Nanobody variants against a bacterial protein related to galactoside O-acetyltransferase

A lone phenylalanine sits on a strand of this site, in a surface that otherwise mixes small hydrophobic side chains, prolines and polar groups. The target is a bacterial protein related to galactoside O-acetyltransferase, possibly a single domain of it, and the binder is a 118-residue nanobody. Every verdict on binding comes from a predicted interface, so structures and outcomes alike are computed, not measured.

Target sequence: MNYLFLFFYYSFLIYLPSVSFVSFGVFLRRLVVAHIFKYVGKNVNIAKGVYFGRGHNITIGENSGIGENSRIVCMEKVEIGCDVMIGPEVMMLTGGHGYTDTKLLLREQDIITAPIKIGNDCWIGARAIILPGITITDRVIIGAGSVVAKSIFESGIYVGNPASKIRNL

Starting nanobody: EVQLVESGGGVVQPGGSLRLSCAASGFTLSDYYMAWYRQAAGIERELIASIYDDGSTGYVDSVKGRFTISRDNSENTMYLQMNSLRAEDTGLYYCARLPDYSVYGIYWGQGTLVTVSS

Modelled complex:
């Protein structure tokens, strides 16, 4: 059970300066997050203010980073590959209430979930939103402020809401 | 009640073909994003193909060119045509209704077993 590591992270480490000021906070966050996430690769950078709830279903590969104040709503698996740059204030959602039971209020519906998987060598722009159930293949750029509502099967640059391909890489 | 019922799984030799079906009830299949996932023993489910409400499709590299996702809106049924099957395609194949902007969850079928044995 990771309660001590979660407490230490959310009470102290989440507030330590990011790489742009002092690298010590990044080092400490990585050490502690390695006991919270399911897997943390070498040289992973967790910036200031990153929130992931309990975090036990997150895997993040070597050389990847999560930018300042990003949020991962980890109700289901989140896999992040190697060499992934996640910009600041990115939101990843893995679930919420269903709506299928017409006899129940929306807030009374059961929680349903879907995983997120991000391939290698991806760049997720600032304030992008990744919806539940999204798979992104290797070598994809998501433009700032985009909403990824459909899985991405081809390398390229994607922008908009819903994000769509505007250029090859 | 949303239901997804897969069928068409079985045992097939390498190089063979198989067609999976997913009968949907409780919703109009063509209004939603739909997908096939597979799960090999000891491995987590993986997305392999998607078909969207506008009819566009997408495939992961490992199945691209060998598998074809399609649907028959009059039968409210989605299909996966699997050709040139390999041993690594062995697994449990799930039909899924994917989330979109207004839906945050995924609805799973029960799965149908595909075994590719030499």
């Amino acid at each position: 059970m990771n309660y001590l590591f979660l407490f230490f992270y959310y009470s102290f480490l989440i507030y330590l300066p990011s790489v742009s000021f002092v690298s010590f906070g990044v080092f400490l966050r990585r050490l502690v997050v390695a006991h919270i996430f399911k897997y943390v690769g070498k040289n992973v950078n967790i910036a200031k203010g990153v929130y992931f709830g309990r975090g036990h279903n997150i895997t993040i590969g070597e050389n990847s980073g999560i930018g300042e104040n990003s949020r991962i709503v980890c109700m289901e698996k989140v896999e992040i590959g190697c060499d992934v740059m996640i910009g600041p204030e990115v939101m990843m959602l893995t679930g919420g209430h269903g709506y299928t039971d017409t006899k129940l209020l929306l807030r009374e519906q059961d929680i349903i979930t879907a995983p997120i998987k991000i391939g290698n060598d991806c760049w997720i722009g600032a304030r992008a939103i990744i919806l539940p159930g999204i798979t992104i293949t290797d070598r994809v750029i998501i433009g700032a402020g985009s909403v990824v509502a459909k899985s991405i099967f081809e390398s390229g640059i994607y922008v908009g809401n819903p994000a769509s391909k505007i250029r090859n890489l | 009640e949303v239901q997804l019922v897969e069928s068409g799984g079985g045992v097939v030799q390498p190089g063979g073909s198989l067609r999976l079906s997913c009968a949907a009830s409780g919703f109009t299949l063509s209004d939603y994003y739909m997908a096939w996932y597979r799960q090999a023993a000891g491995i987590e489910r993986e997305l392999i193909a998607s078909i969207y409400d506008d009819g566009s499709t997408g495939y992961v590299d490992s199945v691209k060119g060998r598998f074809t996702i399609s649907r028959d809106n009059s039968e409210n049924t989605m299909y996966l045509q699997m050709n040139s099957l390999r041993a690594e395609d062995t697994g449990l194949y799930y039909c899924a209704r994917l989330p979109d902007y207004s839906v945050y969850g995924i609805y799973w079928g029960q799965g149908t077993l595909v075994t590719v044995s030499s």

Numbering is sequential along each chain and follows no antibody scheme. At the start, the phenylalanine, target Phe153, lies against binder Leu47, Ser50 and Val60. Target Lys150 meets binder Tyr33, Tyr52 and Asp54, while CDR3 spreads over a patch that includes target Ala114, Leu131 and Pro132. Each round modifies the baseline, meaning the best design so far, and is compared with it.

Round 1. The pair p.Tyr32Asn/p.Tyr101Lys likely disfavors complex formation. In the baseline, CDR1 Tyr32 only grazes target Tyr99, whereas CDR3 Tyr101 rests on target Leu131, Val147, Ala149, Asn161 and Pro162 and hydrogen-bonds to Asn161. The variant has no reliable modelled pose. A charged lysine may suit this mostly nonpolar patch poorly, though its effect cannot be separated from its partner's. The baseline stays.

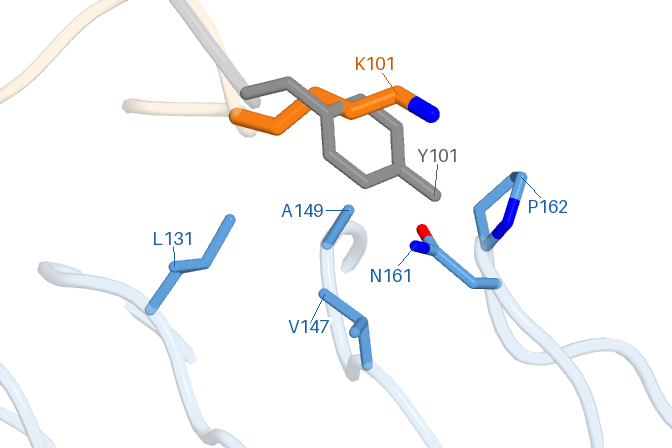
Close-up of p.Tyr101Lys, with the old side chain gray, the new one orange, and target Leu131, Val147, Ala149, Asn161 and Pro162 blue. Each close-up shows one of several predicted models, with close polar atoms joined by dashes; a bond that most other predictions lack is treated as absent in the text.

Round 2. Placed in the baseline, p.Tyr52Asp/p.Gly58Asn shifts predicted binding unfavorably. Both positions are in CDR2, where Tyr52 lies against target Lys150 and hydrogen-bonds to the backbone of target Ser151, and Gly58 just reaches target Phe153. The variant cannot be placed with confidence, so it is unclear whether the lost ring or the added side chain matters. The pair is not kept.

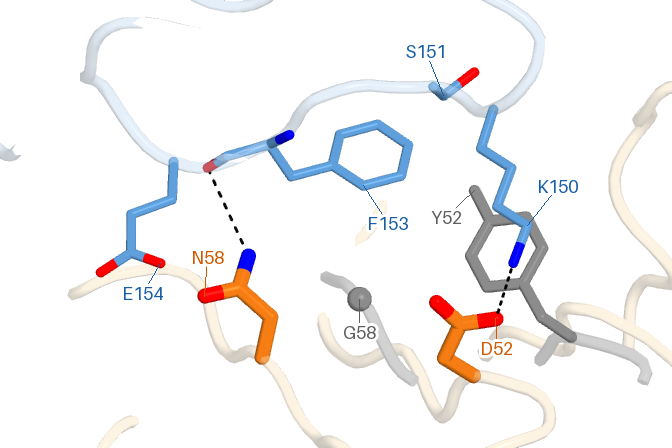
The substitutions p.Tyr52Asp/p.Gly58Asn beside target Lys150, Ser151, Phe153 and Glu154.

Round 3. For the binder carrying p.Asp100Trp/p.Ile106Trp, predicted association is disfavored relative to the baseline. In CDR3, Asp100 has marginal contact with target Leu131, while Ile106 makes a backbone-to-backbone hydrogen bond with target Thr113 and leans on target Ala114. Two indole rings may be too much bulk for this loop, but no dependable pose is available to show it. The baseline stands.

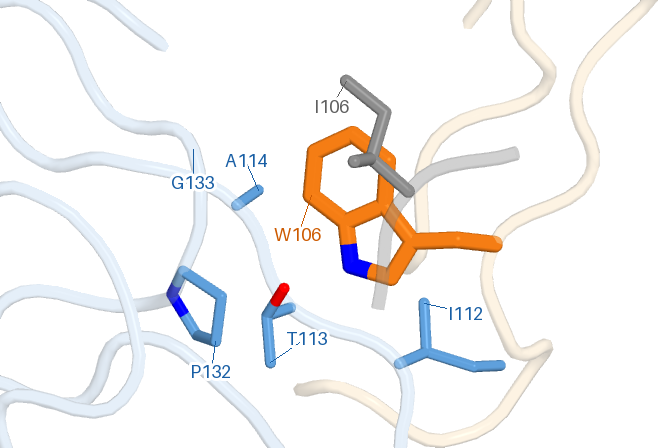
The substitution p.Ile106Trp among target Ile112, Thr113, Ala114, Pro132 and Gly133.

Round 4. The binder receives p.Tyr32Leu/p.Asp54Tyr, and the computed outcome for binding is a decline. Binder Tyr32 has little contact to lose, but CDR2 Asp54 forms a salt bridge with target Lys150 that a neutral tyrosine cannot make. Losing that charge pair is a plausible cost, although the new pose is uncertain. Neither substitution is kept.

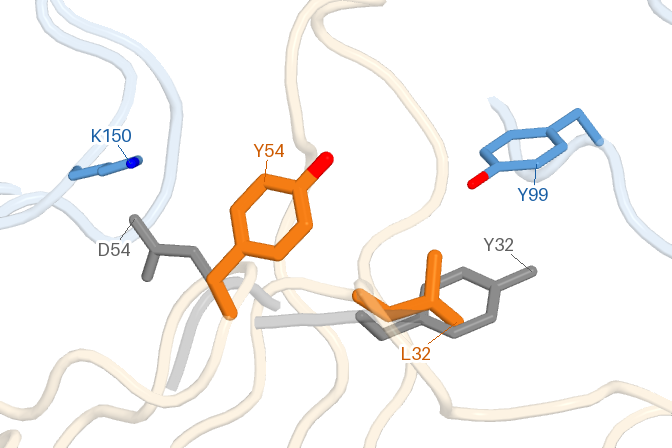
The substitutions p.Tyr32Leu/p.Asp54Tyr with target Tyr99 and Lys150.

Round 5. The pair p.Tyr101Gln/p.Gly105Ser likely favors complex formation. Binder Gln101 covers less than the tyrosine, retaining only target Asn161 and Pro162. Binder Ser105 settles against target Tyr99, whereas the glycine only skims target Ile112 and Thr113. The whole pose shifts: binder Tyr33 gains hydrogen bonds to target Ser151, and binder Tyr37 meets target Pro115. Salt bridges are lost from binder Glu44 to target Lys38 and Lys77, and from binder Asp54 to target Lys150. The benefit may come from the new seating as a whole. Both substitutions enter the baseline.

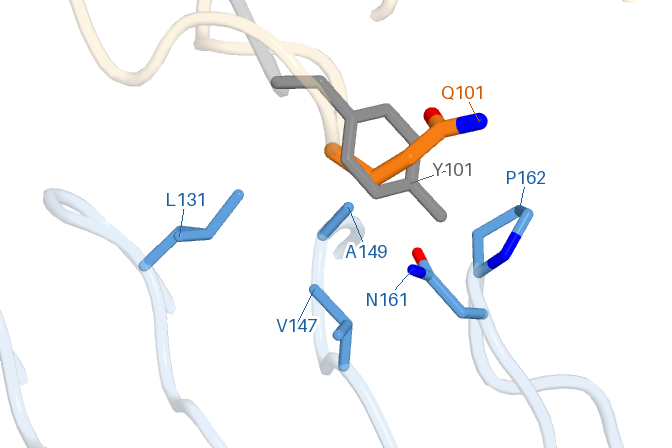
The substitution p.Tyr101Gln beside target Leu131, Val147, Ala149, Asn161 and Pro162.

Round 6. Introduced into the baseline, p.Asp100Trp/p.Val103Arg shifts predicted binding very unfavorably. Binder Asp100 sits at the fringe of target Leu131 and Ala149, and CDR3 Val103 rests on target Tyr99. No trustworthy pose emerges. Both replacements are larger and together make the loop more positive, so either size or charge could be responsible. The baseline is unchanged.

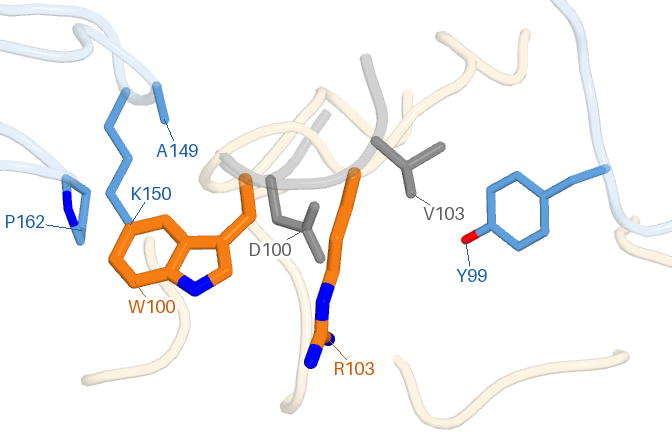
The p.Asp100Trp/p.Val103Arg variant laid onto the earlier design's pose, with target Tyr99, Ala149, Lys150 and Pro162.

Round 7. With p.Ser50Asn/p.Arg97Tyr, modelled association is strongly disfavored relative to the baseline. CDR2 Ser50 fits against target Phe153, and Arg97, at the base of CDR3, hydrogen-bonds to target Tyr99. Asparagine may crowd the phenylalanine, or tyrosine may fail to reproduce the long, flexible reach of arginine. The variant's placement is too uncertain to decide, and both substitutions are dropped.

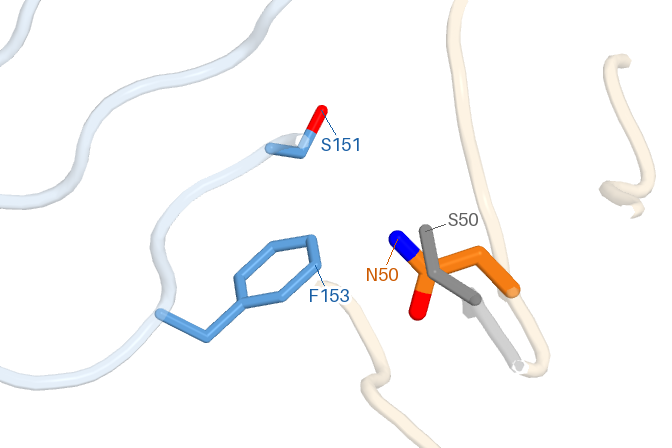
The substitution p.Ser50Asn next to target Ser151 and Phe153.

Round 8. The change is p.Tyr59His/p.Ile106Tyr, and the predicted outcome for binding is an improvement. CDR2 position 59 only brushes target Phe153 with either residue. Binder Tyr106 keeps the isoleucine's contacts with target Ala114 and Pro132, trades Ile112 for Gly133, and hydrogen-bonds to the Pro132 backbone. Elsewhere, binder Arg45 gains a salt bridge with target Glu76, and binder Tyr107 bonds to the backbone of target Thr100. Binder Tyr33 loses its bonds to target Ser151, and binder Asp53 loses a salt bridge with target Lys150. With so much rearranged, neither substitution earns sole credit. Both carry forward.

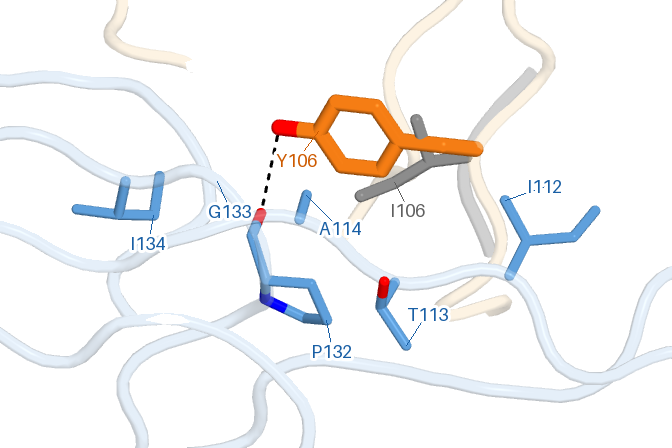
The substitution p.Ile106Tyr among target Ile112, Thr113, Ala114, Pro132, Gly133 and Ile134.

Round 9. The pair p.Pro99Met/p.Tyr106Ile likely favors complex formation. In CDR3, Pro99 lightly touches target Pro132 and Ala149, and Met99 only grazes the latter. The restored Ile106 holds target Ala114 and Pro132 without the tyrosine's hydrogen bond. Binder Glu44 gains a hydrogen bond to target Asn57 and binder Ser105 meets target Tyr99 again, while binder Tyr107 loses its bonds to target Thr100. These contacts do not clearly explain the gain; removing proline may let the loop relax. This variant becomes the baseline.

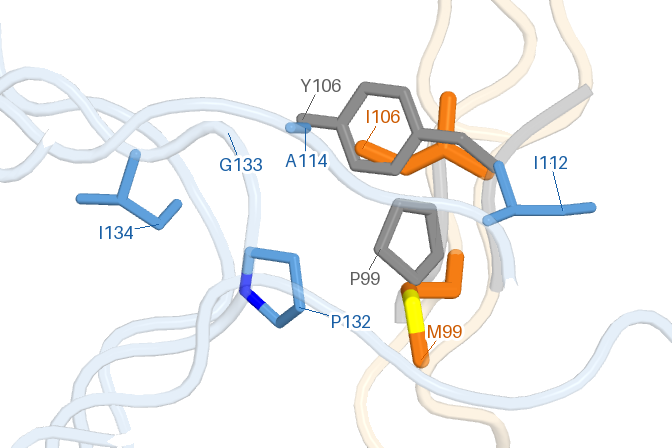
The substitutions p.Pro99Met/p.Tyr106Ile with target Ile112, Ala114, Pro132, Gly133 and Ile134.

Round 10. Placed in the baseline, p.Tyr33Phe/p.Val103Tyr shifts computed binding sharply for the worse. CDR1 Phe33 still lies against target Lys150 but has no hydroxyl to offer. Binder Val103 rests on target Tyr99, whereas the larger Tyr103 finds no steady partner. Binder Tyr104 gains contact with target Pro132, and binder Glu44 loses its bond to target Asn57. The missing hydroxyl, a poor fit at position 103, or both may account for the drop. The baseline stays.

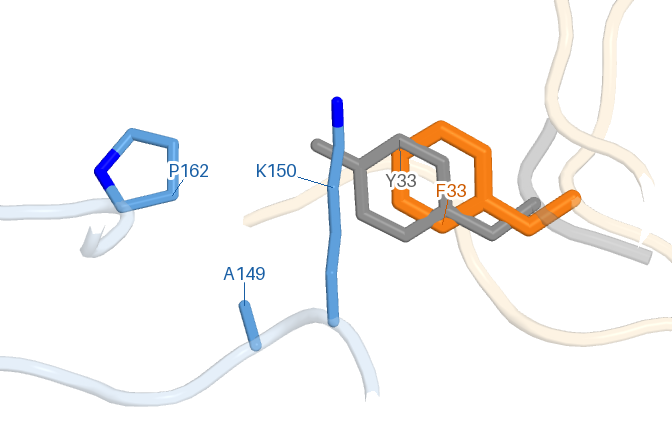
The substitution p.Tyr33Phe beside target Ala149, Lys150 and Pro162.

Round 11. For the binder carrying p.Tyr33Phe/p.Arg97Lys, predicted association is disfavored relative to the baseline. Binder Phe33 again keeps target Lys150, and binder Tyr104 and Glu44 respond as in round 10. Binder Lys97 scarcely reaches target Tyr99, to which arginine hydrogen-bonds, suggesting that positive charge alone does not replace the guanidinium group. The shared p.Tyr33Phe could contribute in both rounds. Neither substitution is kept.

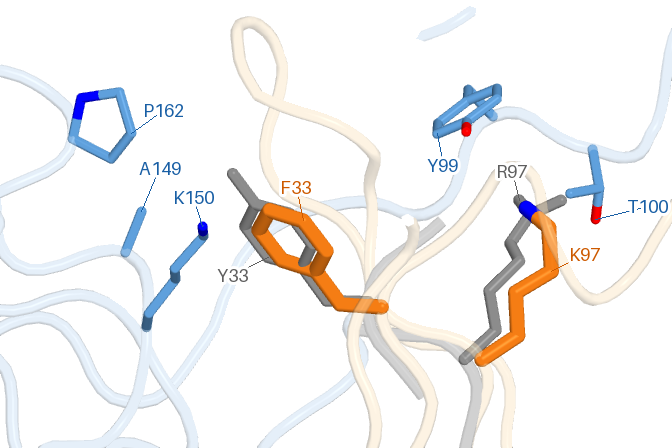
The substitutions p.Tyr33Phe/p.Arg97Lys with target Tyr99, Thr100, Ala149, Lys150 and Pro162.

Round 12. The binder receives p.Tyr52Asp/p.Tyr104Ile, and the modelled outcome for binding is an improvement. Binder Asp52 gives up the tyrosine's contact with target Phe153 and its bond to the target Ser151 backbone, but stays against target Lys150 and adds a salt bridge to it. CDR3 Ile104 covers target Leu131 and Pro132, where tyrosine covers only Leu131. Binder Tyr33 regains its bonds to target Ser151 and binder Ser102 bonds to target Asn161, while binder Glu44 releases target Asn57. Charge pairing and compact nonpolar packing plausibly both help. Since p.Tyr52Asp is also part of the decline in round 2, its partner or the surrounding design appears to matter. Both substitutions join the baseline.

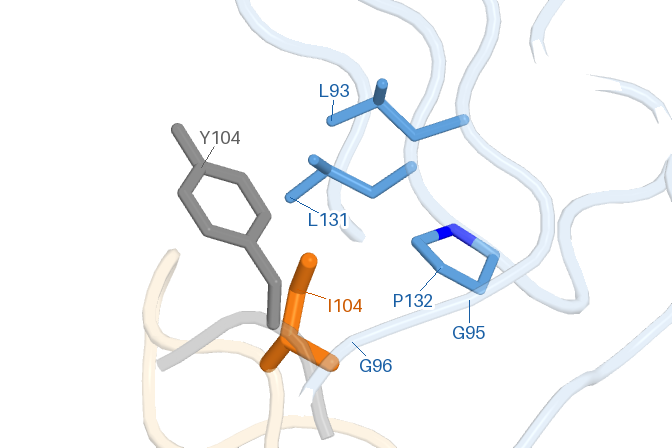
The substitution p.Tyr104Ile among target Leu93, Gly95, Gly96, Leu131 and Pro132.

Round 13. The pair p.Met99Ile/p.Ile104Trp is predicted to strongly disfavor complex formation. Binder Ile99 keeps target Leu131 and Pro132 but lacks methionine's contact with target Ala149. Binder Trp104 adds target Leu93, Gly95 and Gly96 to the isoleucine's contacts. Meanwhile, binder Ser102 and Ser105 lose their hydrogen bonds to target Asn161 and Tyr99, and binder Ile106 leaves target Thr113. The wider footprint of one side chain seems to come at its neighbors' expense. The baseline holds.

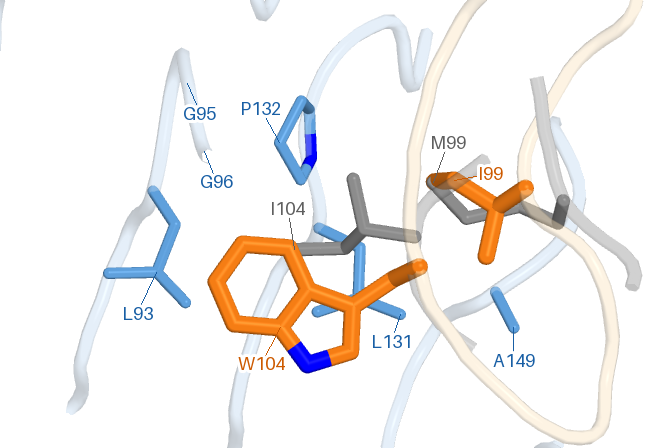
The substitutions p.Met99Ile/p.Ile104Trp with target Leu93, Gly95, Gly96, Leu131, Pro132 and Ala149.

Round 14. Introduced into the baseline, p.Leu98Glu/p.Val103Asp shifts predicted binding very unfavorably. CDR3 position 98 stays at the margin, near target Gly133. Binder Asp103 turns the valine's now faint contact with target Tyr99 into packing and a hydrogen bond, and binder Arg97, Gln101 and Ser105 also gain contacts. Against this, binder Tyr33 and Ser102 lose bonds to target Ser151 and Asn161, and binder Met99 leaves target Pro132. Stripping water from two new carboxylates near a largely nonpolar surface may outweigh the gains. Both are dropped.

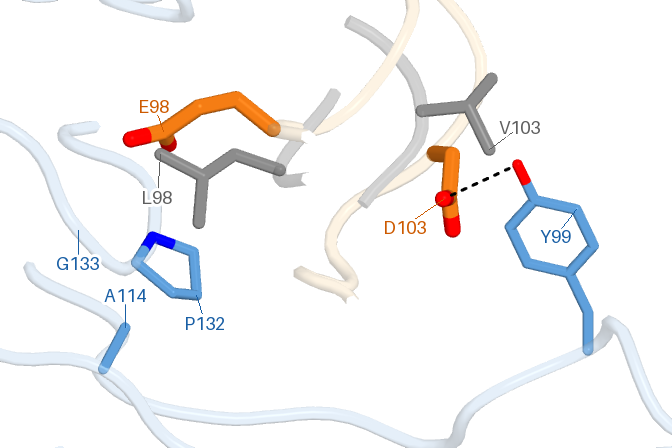
The substitutions p.Leu98Glu/p.Val103Asp beside target Tyr99, Ala114, Pro132 and Gly133.

Round 15. With p.Asp52Glu/p.Met99Tyr, computed association is disfavored relative to the baseline. Binder Glu52 preserves the salt bridge with target Lys150. The binder's new Tyr99 retains target Leu131, Pro132 and Ala149 and adds a hydrogen bond to the Pro132 backbone. The only evident loss is the bond from binder Ser105 to target Tyr99, so the contacts explain little of the decline. The baseline remains.

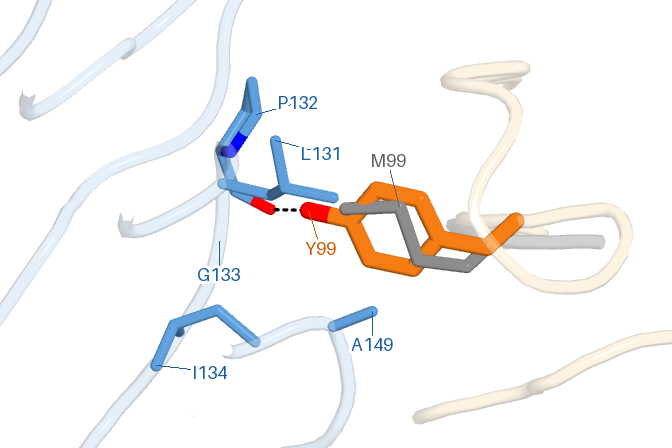
The substitution p.Met99Tyr among target Leu131, Pro132, Gly133, Ile134 and Ala149.

Round 16. The change is p.Ser102Gly/p.Ile106Leu, and predicted binding is about the same. Binder Leu106 meets target Ile112, Thr113 and Pro132 just as isoleucine does. Binder Gly102 loses the serine's bond to target Asn161 and merely skims target Leu131 and Ala149, while binder Met99 slips off Ala149. That hydrogen bond thus looks dispensable, unless leucine compensates. The baseline keeps Ser102 and Ile106.

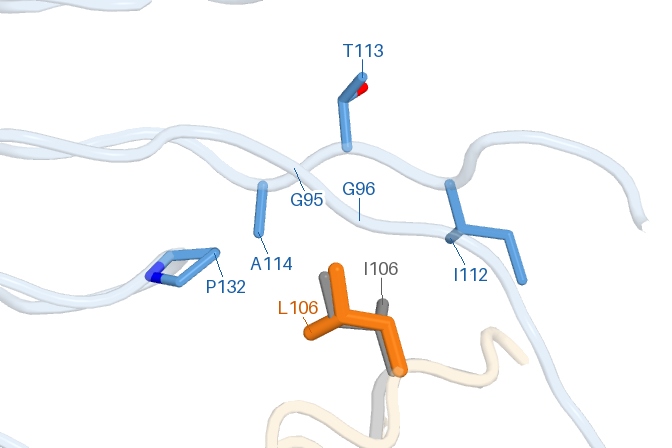
The substitution p.Ile106Leu with target Gly95, Gly96, Ile112, Thr113, Ala114 and Pro132.

Round 17. The pair p.Tyr32Arg/p.Ser105Thr is expected to strongly disfavor complex formation. Binder Arg32 lacks even the tyrosine's slight contact with target Tyr99. Binder Thr105 still rests on target Tyr99, but its hydrogen bond moves from there to the backbone of target His97. Binder Arg97 picks up a bond to target Tyr99, while binder Ser102 and Ile106 lose target Asn161 and Thr113, respectively. The extra methyl may distort CDR3, or the new CDR1 charge may be costly; the contacts do not settle it. Neither is kept.

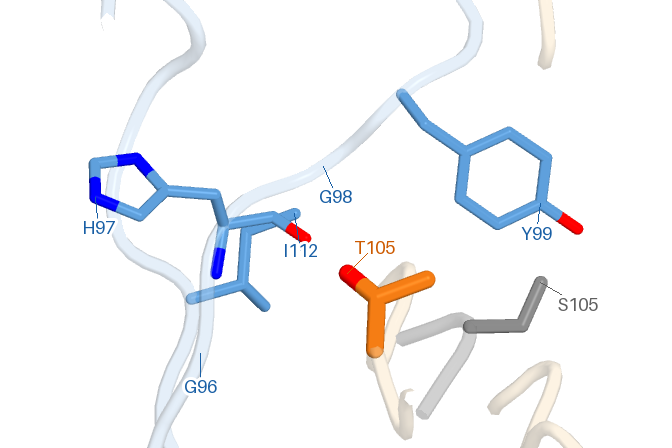
The substitution p.Ser105Thr beside target Gly96, His97, Gly98, Tyr99 and Ile112.

Round 18. Placed in the baseline, p.Gly58Phe/p.Ile106Thr shifts modelled binding far in the unfavorable direction. Binder Gly58 lies at the edge of target Phe153, and binder Ile106 covers target Ile112, Thr113 and Pro132. The variant has no convincing pose. A phenyl ring may crowd CDR2, and the smaller, polar threonine may cover the isoleucine's patch poorly. The baseline stays.

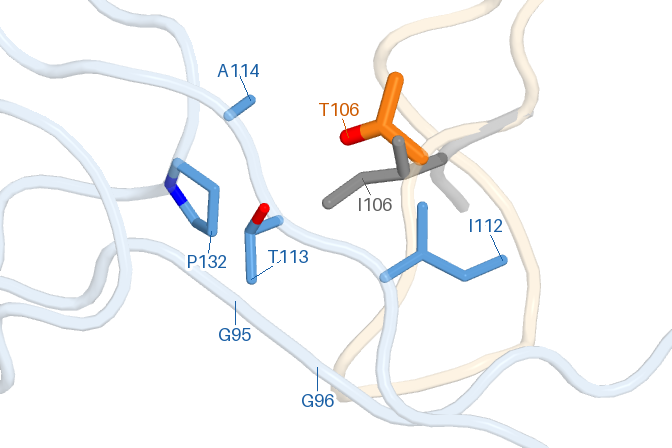
The substitution p.Ile106Thr, with the variant laid onto the earlier design's pose, near target Gly95, Gly96, Ile112, Thr113, Ala114 and Pro132.

The best design overall is the round 12 variant, which differs from the start by p.Tyr52Asp/p.Tyr59His/p.Pro99Met/p.Tyr101Gln/p.Tyr104Ile/p.Gly105Ser. It ranks far above the start in predicted binding, and its interface is modelled with confidence.

Final nanobody: EVQLVESGGGVVQPGGSLRLSCAASGFTLSDYYMAWYRQAAGIERELIASIDDDGSTGHVDSVKGRFTISRDNSENTMYLQMNSLRAEDTGLYYCARLMDQSVISIYWGQGTLVTVSS

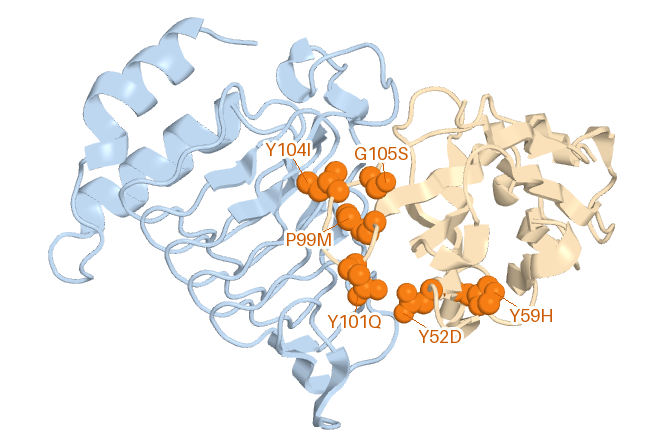
The whole final complex, with the target pale blue, the binder pale orange, and side chains that differ from the start as orange spheres.

The predictions favor a binder whose CDR3 lays medium-sized aliphatic side chains around target Pro132. Binder Met99 and Ile104 also cover target Leu131, and binder Ile106 reaches target Ile112 and Thr113. Position 106 has some latitude, since leucine and tyrosine each appear in a variant that matches or beats its baseline. A small polar residue, binder Ser105, suits target Tyr99, with binder Val103 and Arg97 retained nearby.

Across the site, the predictions favor a short acid, binder Asp52, at target Lys150, and binder Tyr33 both resting on that lysine and hydrogen-bonding to target Ser151. Binder Leu47 and the small Ser50 cover target Phe153. Framework Tyr37, Arg45 and Trp108, none of them varied here, engage target Pro115 and Gly133, Glu76, and Thr113 and Ala114, respectively.

The predictions disfavor variants that add tryptophan or new charges to CDR3, remove the hydroxyl of binder Tyr33, or enlarge binder Ser50, Gly58 or Ser105. Because substitutions always come in pairs here, each preference is an inference. Overall, the models favor side chains that let the whole CDR3 loop stay seated over those that merely add contacts at one position.